Researcher: This site mixes greasy helical surfaces, charged side chains and a strand with backbone groups to pair. How does a small protein cover the nonpolar parts while satisfying the polar ones? The target is an HK97 gp10 family phage protein from Clostridium, possibly just one domain of it.

The target sequence is MKVKADQLADAVMDELLAYSQEVTDELKEAVTEVTEQCLADIKQKAPVRKGKKSGAYKRGWKAKKAFESKEDIRFVIHNPKEYRLAHLLEFGHAKVNGGRVPGFAHILPAEQKAAVALENKAKVAVKK

The starting minibinder, 64 residues long, is MTEEELEREVEEQGREVYEIAKERLGVTHDGVGIDPETGAVTVDAKMMLPYVLAKRAVREYLLS

In silico complex, binder last:
Amino acid sequence: MKVKADQLADAVMDELLAYSQEVTDELKEAVTEVTEQCLADIKQKAPVRKGKKSGAYKRGWKAKKAFESKEDIRFVIHNPKEYRLAHLLEFGHAKVNGGRVPGFAHILPAEQKAAVALENKAKVAVKK
Amino acid sequence: MTEEELEREVEEQGREVYEIAKERLGVTHDGVGIDPETGAVTVDAKMMLPYVLAKRAVREYLLS
Repeated sequence: MKVKADQLADAVMDELLAYSQEVTDELKEAVTEVTEQCLADIKQKAPVRKGKKSGAYKRGWKAKKAFESKEDIRFVIHNPKEYRLAHLLEFGHAKVNGGRVPGFAHILPAEQKAAVALENKAKVAVKK
Repeated sequence: MTEEELEREVEEQGREVYEIAKERLGVTHDGVGIDPETGAVTVDAKMMLPYVLAKRAVREYLLS
């Protein structure tokens, strides 16, 4: 069964006008909580190398508030000193002489979990 | 329809409704995303209400 997507989008726009600043503030709190948990999940799953720099990659993960307004808040969870390593570890990379080093999923699973967690928190805020 | 089928349809068709709502709001980003070049994860509040409402509207339509 196919929905009438543009008509349902109109209904969404109309309903948005009905929500108060109190609900918006609850959603901003939910974003903050989800960000903290997502950061923790990434750090927990992050690969750790043996040796002198054991754990340095893991500890390099930070969350920063990139933007806040009356209607929005944005956090970025990143590894400012090791972002190139983050990409190689998560997604793998090609070897110089052929073949591939496989990735170690630690970011994408946490991001996917955060999306579900944020949706669930938003559903609770909407019911109020 | 089963609950699993309903949730799949809500996810799939809810995304379509959400993308139209996002365009109408003039917004170019989602609520949670990942930058594939850096692994940075973005979490923001602006699109969570439209996202939930889009899925709710689709769910209500499919259950009607």

Modeller: It offers two helices with a pair of strands between them. All structures and outcomes here are computed, not measured. Each round mutates the template, meaning the best binder so far, and is compared with it.

Researcher: What does G33N do, in the binder's first strand?

Modeller: Predicted binding is about the same. Glycine only grazes the target's Glu111, and asparagine does likewise, so the added amide finds no real partner. Gly33 stays.

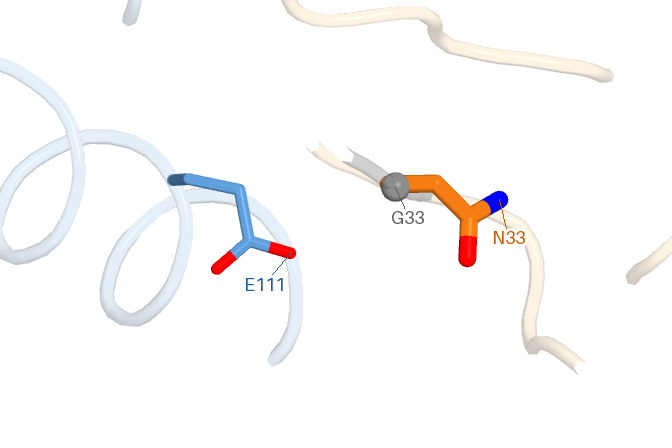
G33N beside target Glu111, with the old side chain gray, the new one orange and target residues blue. Here and below, any dashes link polar atoms that lie close in one sampled model; the description keeps to bonds found in a majority of the models.

Researcher: And A45Y, at the start of the second helix?

Modeller: No appreciable change is predicted. Alanine sits against the target's Leu27, Lys28 and Val31, with backbone hydrogen bonds to Asp72 and Ile73. Tyrosine keeps Leu27 and the Ile73 bond but exchanges the rest for target Thr24 and Glu71. It looks like an even trade, and Ala45 remains.

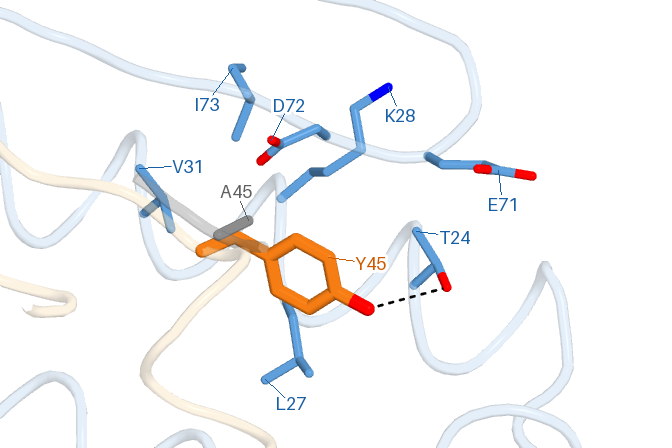
A45Y with target Thr24, Leu27, Lys28, Val31, Glu71, Asp72 and Ile73.

Researcher: How does V41I fare in the second strand?

Modeller: It leaves predicted binding level. Both residues pair their backbone with target Ile77 and lean on Ile77 and Glu111. Isoleucine also reaches target Ile107, but the binder's Ile34 loses that same contact, so the surface may simply change hands. Valine is kept.

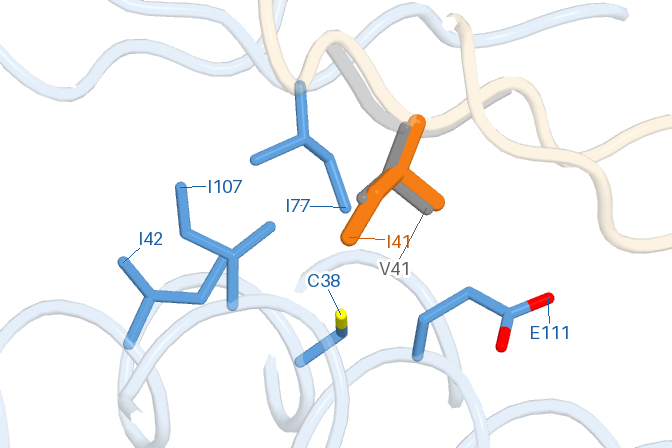
V41I near target Ile77, Ile107 and Glu111.

Researcher: What about G39F, earlier in that strand?

Modeller: That is a predicted gain. Glycine hardly meets the target, whereas phenylalanine lies against its Ala86, His87, Glu90, Phe91 and Ile107. Binder Pro36 and Glu37 lose their backbone hydrogen bonds to His87, but occupying this vacant patch with a side chain apparently outweighs that. G39F enters the template.

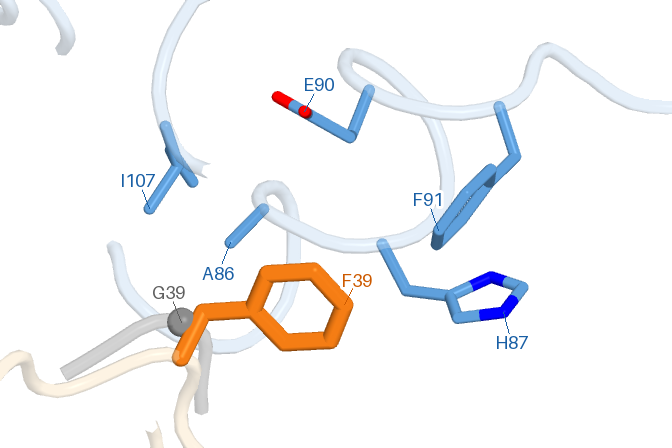
G39F among target Ala86, His87, Glu90, Phe91 and Ile107.

Researcher: What happens with A54E, in the second helix?

Modeller: It is predicted to impair binding. Alanine brushes the target's Val12, while glutamate makes no lasting target contact. A carboxylate probably sits poorly beside that nonpolar surface, although the direct contacts say little. Ala54 stays.

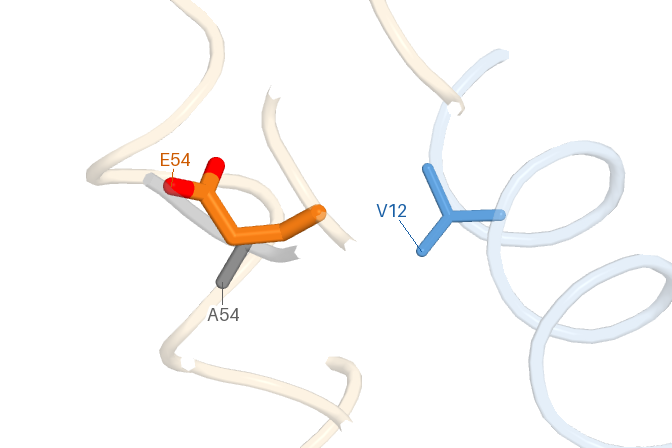
A54E beside target Val12.

Researcher: And I34Y, in the first strand?

Modeller: The prediction is essentially unchanged. Isoleucine rests on target Leu108, and tyrosine adds Ile107 and Glu111. Meanwhile binder Phe39 loses target Glu90 and Phe91, and binder Thr38 loses target Tyr83. The ring seems to gain at its neighbours' expense, and it is not adopted.

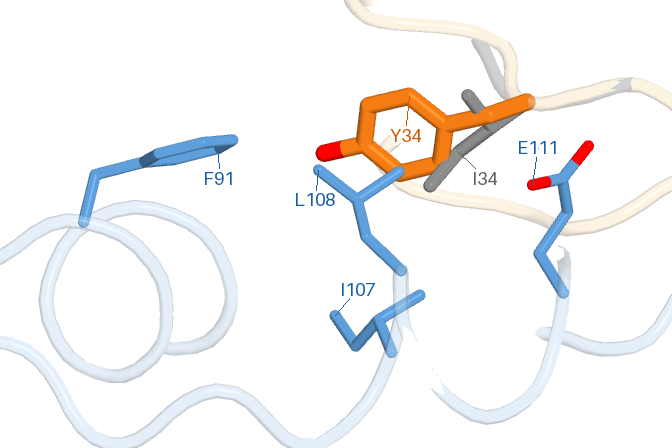
I34Y with target Phe91, Ile107, Leu108 and Glu111.

Researcher: What does G33P do?

Modeller: It gives a predicted loss. The faint contact with target Glu111 disappears, as do the hydrogen bond from binder His29 to target Arg74 and the contact of binder Val32 with target Leu118. Since asparagine is tolerated here, the likely trouble is proline's backbone, which is constrained and has no amide hydrogen for strand pairing. Glycine stays.

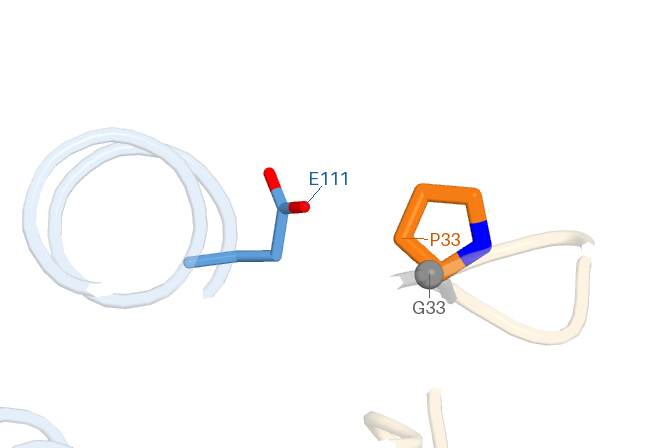
G33P next to target Glu111.

Researcher: How about D44Y, at the end of the second strand?

Modeller: Binding is predicted to suffer. Aspartate forms a salt bridge with the target's Arg74, though it also lies near the like-charged Asp72. Tyrosine removes that repulsion and still touches Arg74, but cannot form an ion pair. The salt bridge appears to be worth more, so Asp44 is retained.

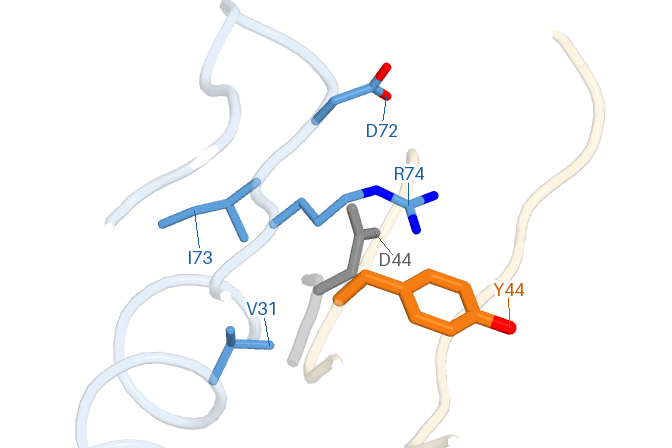
D44Y with target Val31, Asp72, Ile73 and Arg74.

Researcher: And V52W, in the second helix?

Modeller: A predicted loss. Valine nestles against target Ala122, Lys123 and Val126. Tryptophan keeps the latter two but loses Ala122, and neighbouring binder Tyr51 stops packing against target Glu119. The indole is probably too bulky for these helices to sit closely. Val52 stays.

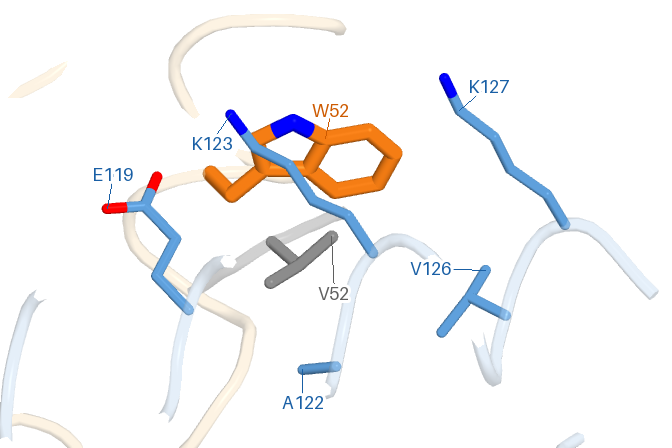
V52W with target Glu119, Ala122, Lys123, Val126 and Lys127.

Researcher: What comes of V32F, in the first strand?

Modeller: Predicted binding holds steady. Phenylalanine covers the same stretch of target helix as valine: Glu111, Ala114, Ala115 and Leu118. There seems to be room for a ring, but it reaches nothing new, and the template keeps valine.

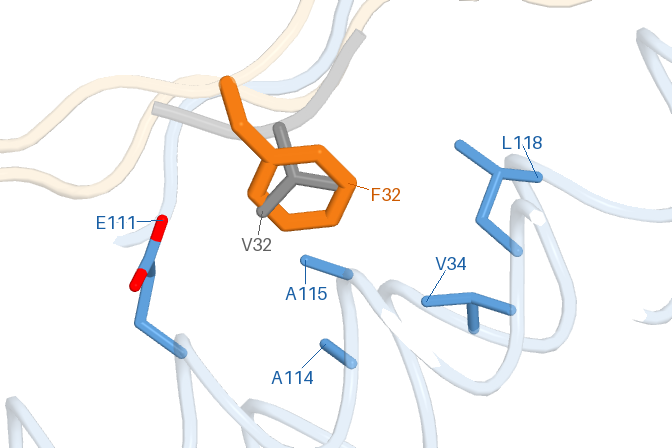
V32F against target Glu111, Ala114, Ala115 and Leu118.

Researcher: What does F39L do?

Modeller: It makes no real difference to the prediction. Leucine meets target Ala86, His87, Glu90, Phe91 and Ile107 just as phenylalanine does, which suggests the patch does not need an aromatic ring. Phe39 carries on.

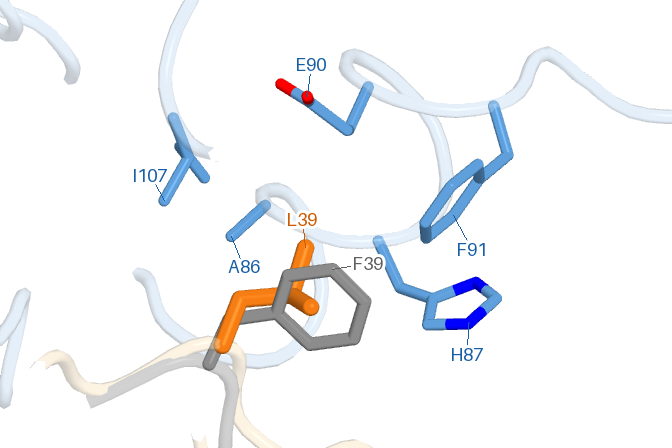
F39L among target Ala86, His87, Glu90, Phe91 and Ile107.

Researcher: And E16T, in the first helix?

Modeller: It is predicted to improve binding. Glutamate only skims target Lys2 in this template, and threonine only skims Ala5, so direct contacts do not explain the result. Removing a negative charge near a target helix carrying Asp6 and Asp10 might help, but that is conjecture. E16T joins G39F in the template.

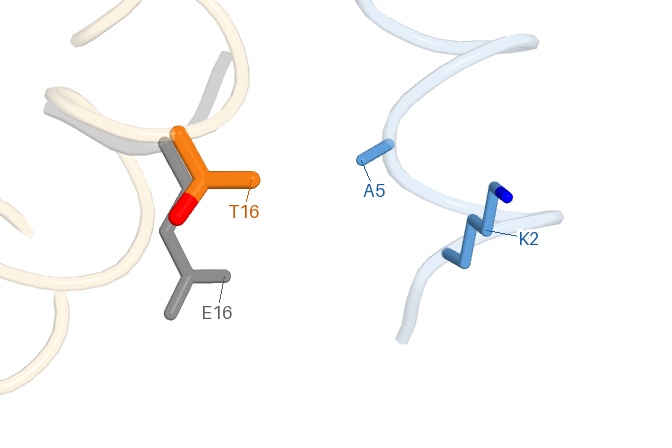
E16T near target Lys2 and Ala5.

Researcher: How does R24W fare, further along that helix?

Modeller: It brings a large predicted loss. Arginine forms salt bridges with target Asp6 and Asp10 and lies against Met13. Tryptophan holds none of these, and binder Val17 and Ile20 both lose target Ala5. Arginine's reach and positive charge probably anchor this helix on the acidic patch. Arg24 stays.

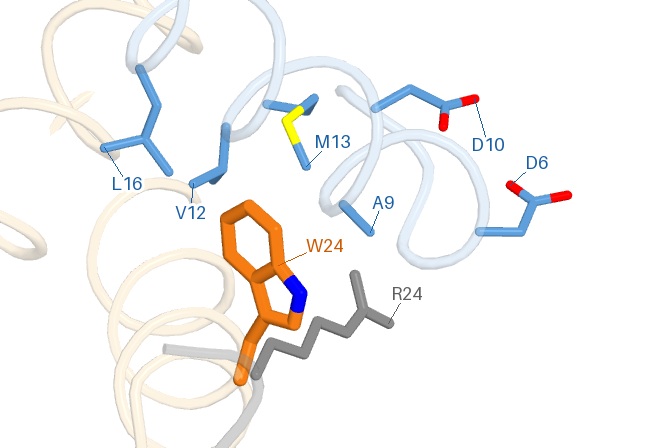
R24W with target Asp6, Ala9, Asp10, Val12, Met13 and Leu16.

Researcher: What about V43M, in the second strand?

Modeller: The predicted effect is neutral. The backbone pairing with target Phe75 survives, while the side chain moves from target Val31 to Val34, Thr35, Cys38 and Ala114. Binder Val32 gives up Ala114, and binder Val41 stops packing on target Ile77, so the longer reach may mostly redistribute contact. Val43 remains.

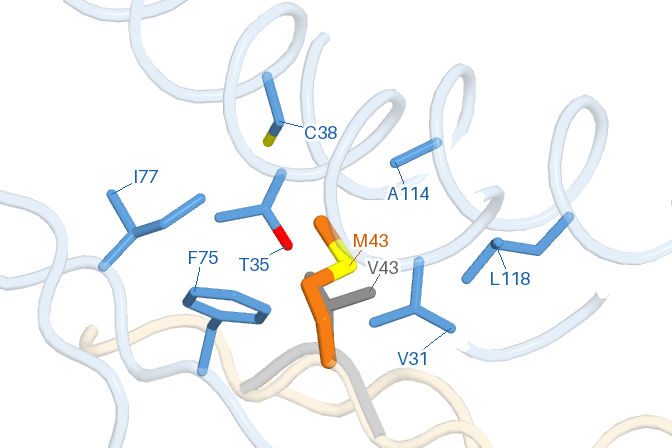
V43M with target Val31, Thr35, Cys38, Phe75, Ile77, Ala114 and Leu118.

Researcher: And P50M, in the second helix?

Modeller: The result is a predicted gain. Both residues touch target Leu16. Methionine may fit that greasy surface more readily, and it restores a backbone amide hydrogen to the helix, though the contacts establish neither explanation. Binder Gln13 gains hydrogen bonds to the backbone of target Met1 and Val3, but those also appear with V43M, without predicted benefit. P50M goes into the template.

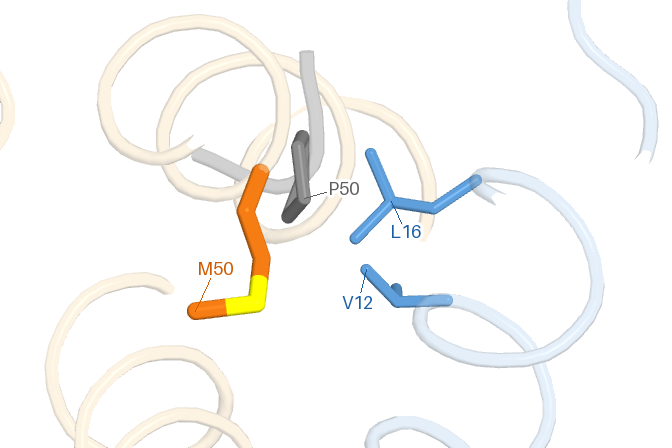
P50M beside target Val12 and Leu16.

Researcher: What does L53I do, a turn further on?

Modeller: Binding is predicted to stay much as it is. Either isomer fits against target Val12, Glu15, Leu16 and Tyr19, so the position of the branch seems unimportant. Leucine is kept.

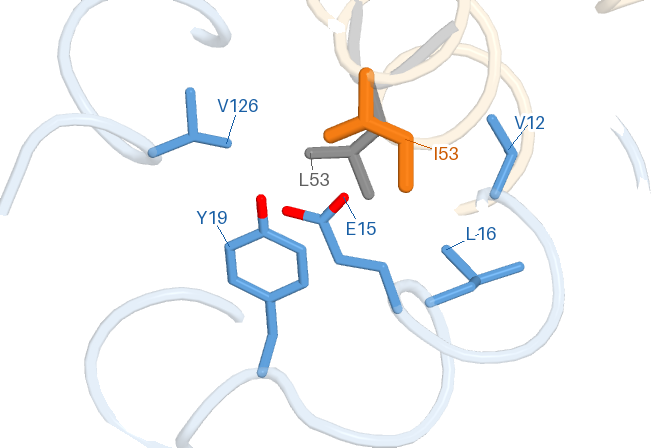
L53I with target Val12, Glu15, Leu16, Tyr19 and Val126.

Researcher: And L62A, near the binder's C terminus?

Modeller: No clear shift is predicted. Leucine covers target Met1 and Val3, while alanine has no stable contact, and binder Gln13 loses its hydrogen bonds to those residues. Contacts at this tip of the target seem to contribute little. The template still keeps Leu62.

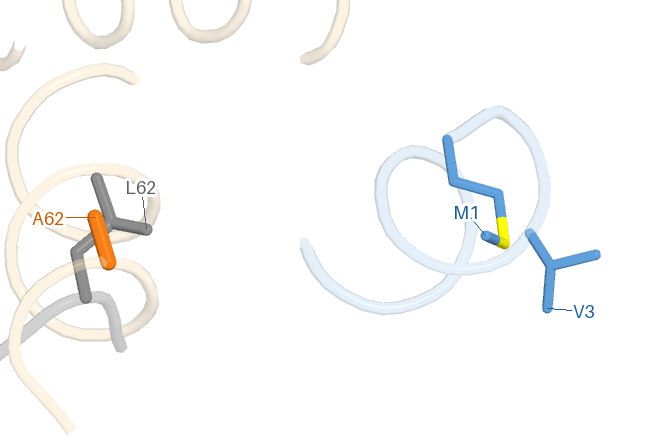
L62A near target Met1 and Val3.

Researcher: What happens with F39D?

Modeller: Predicted binding is about equal. Aspartate gives up target Ala86, Phe91 and Ile107, but keeps touching His87 and forms a hydrogen bond to it. A polar interaction can apparently stand in for the nonpolar packing. Phenylalanine, leucine and aspartate all put a side chain against His87, which glycine cannot do, and that may be the shared advantage. Phe39 stays.

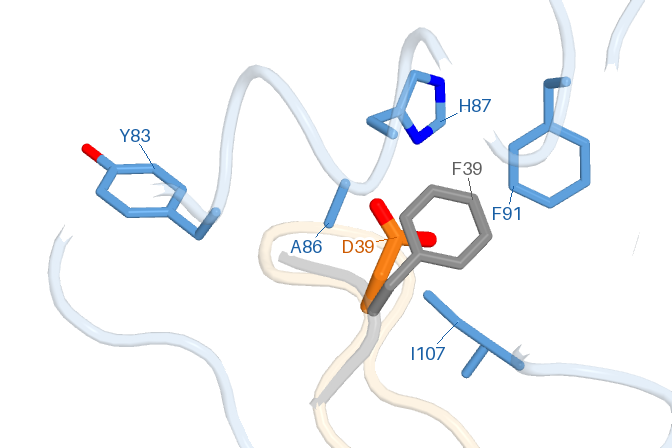
F39D with target Tyr83, Ala86, His87, Phe91 and Ile107.

Researcher: Which design comes out best overall?

Modeller: The one carrying E16T+G39F+P50M. It shows a large predicted gain over the start, and its interface is modelled with confidence.

Its sequence is MTEEELEREVEEQGRTVYEIAKERLGVTHDGVGIDPETFAVTVDAKMMLMYVLAKRAVREYLLS

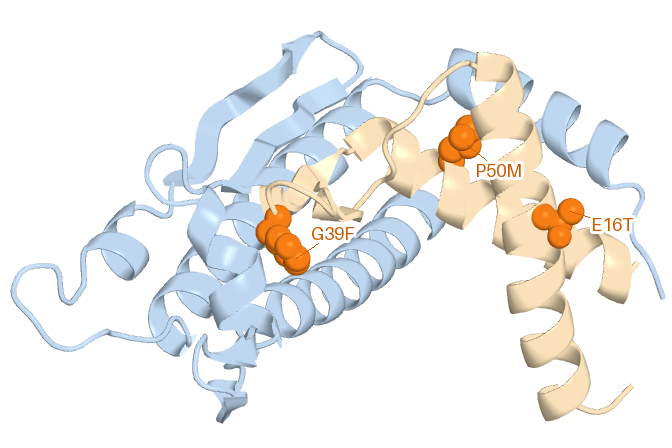
The final complex, with the target pale blue, the binder pale orange and the side chains that differ from the start as orange spheres.

Researcher: So what does this target want from a binder?

Modeller: The predictions favor a strand paired with its own, flanked by nonpolar packing and well-placed charges. Binder Val41, Val43 and Ala45 make the backbone bonds to target Ile77, Phe75 and Ile73. Binder Arg24, facing target Asp6 and Asp10, is the most sensitive position tested, and binder Asp44 supplies a negative partner for target Arg74.

Binder position 39 does better with a side chain that engages target His87, whether through packing or a hydrogen bond. Methionine is preferred to proline at binder position 50, and threonine to glutamate at 16, for less certain reasons. Binder positions 32, 43 and 53 accept each of the nonpolar residues tried, while 52 suits compact valine.

The predictions argue against swapping the salt-bridging residues for aromatics, putting proline at binder position 33, tryptophan at 52 or glutamate at 54. They also give no reward for extra bulk that merely exchanges one contact for another.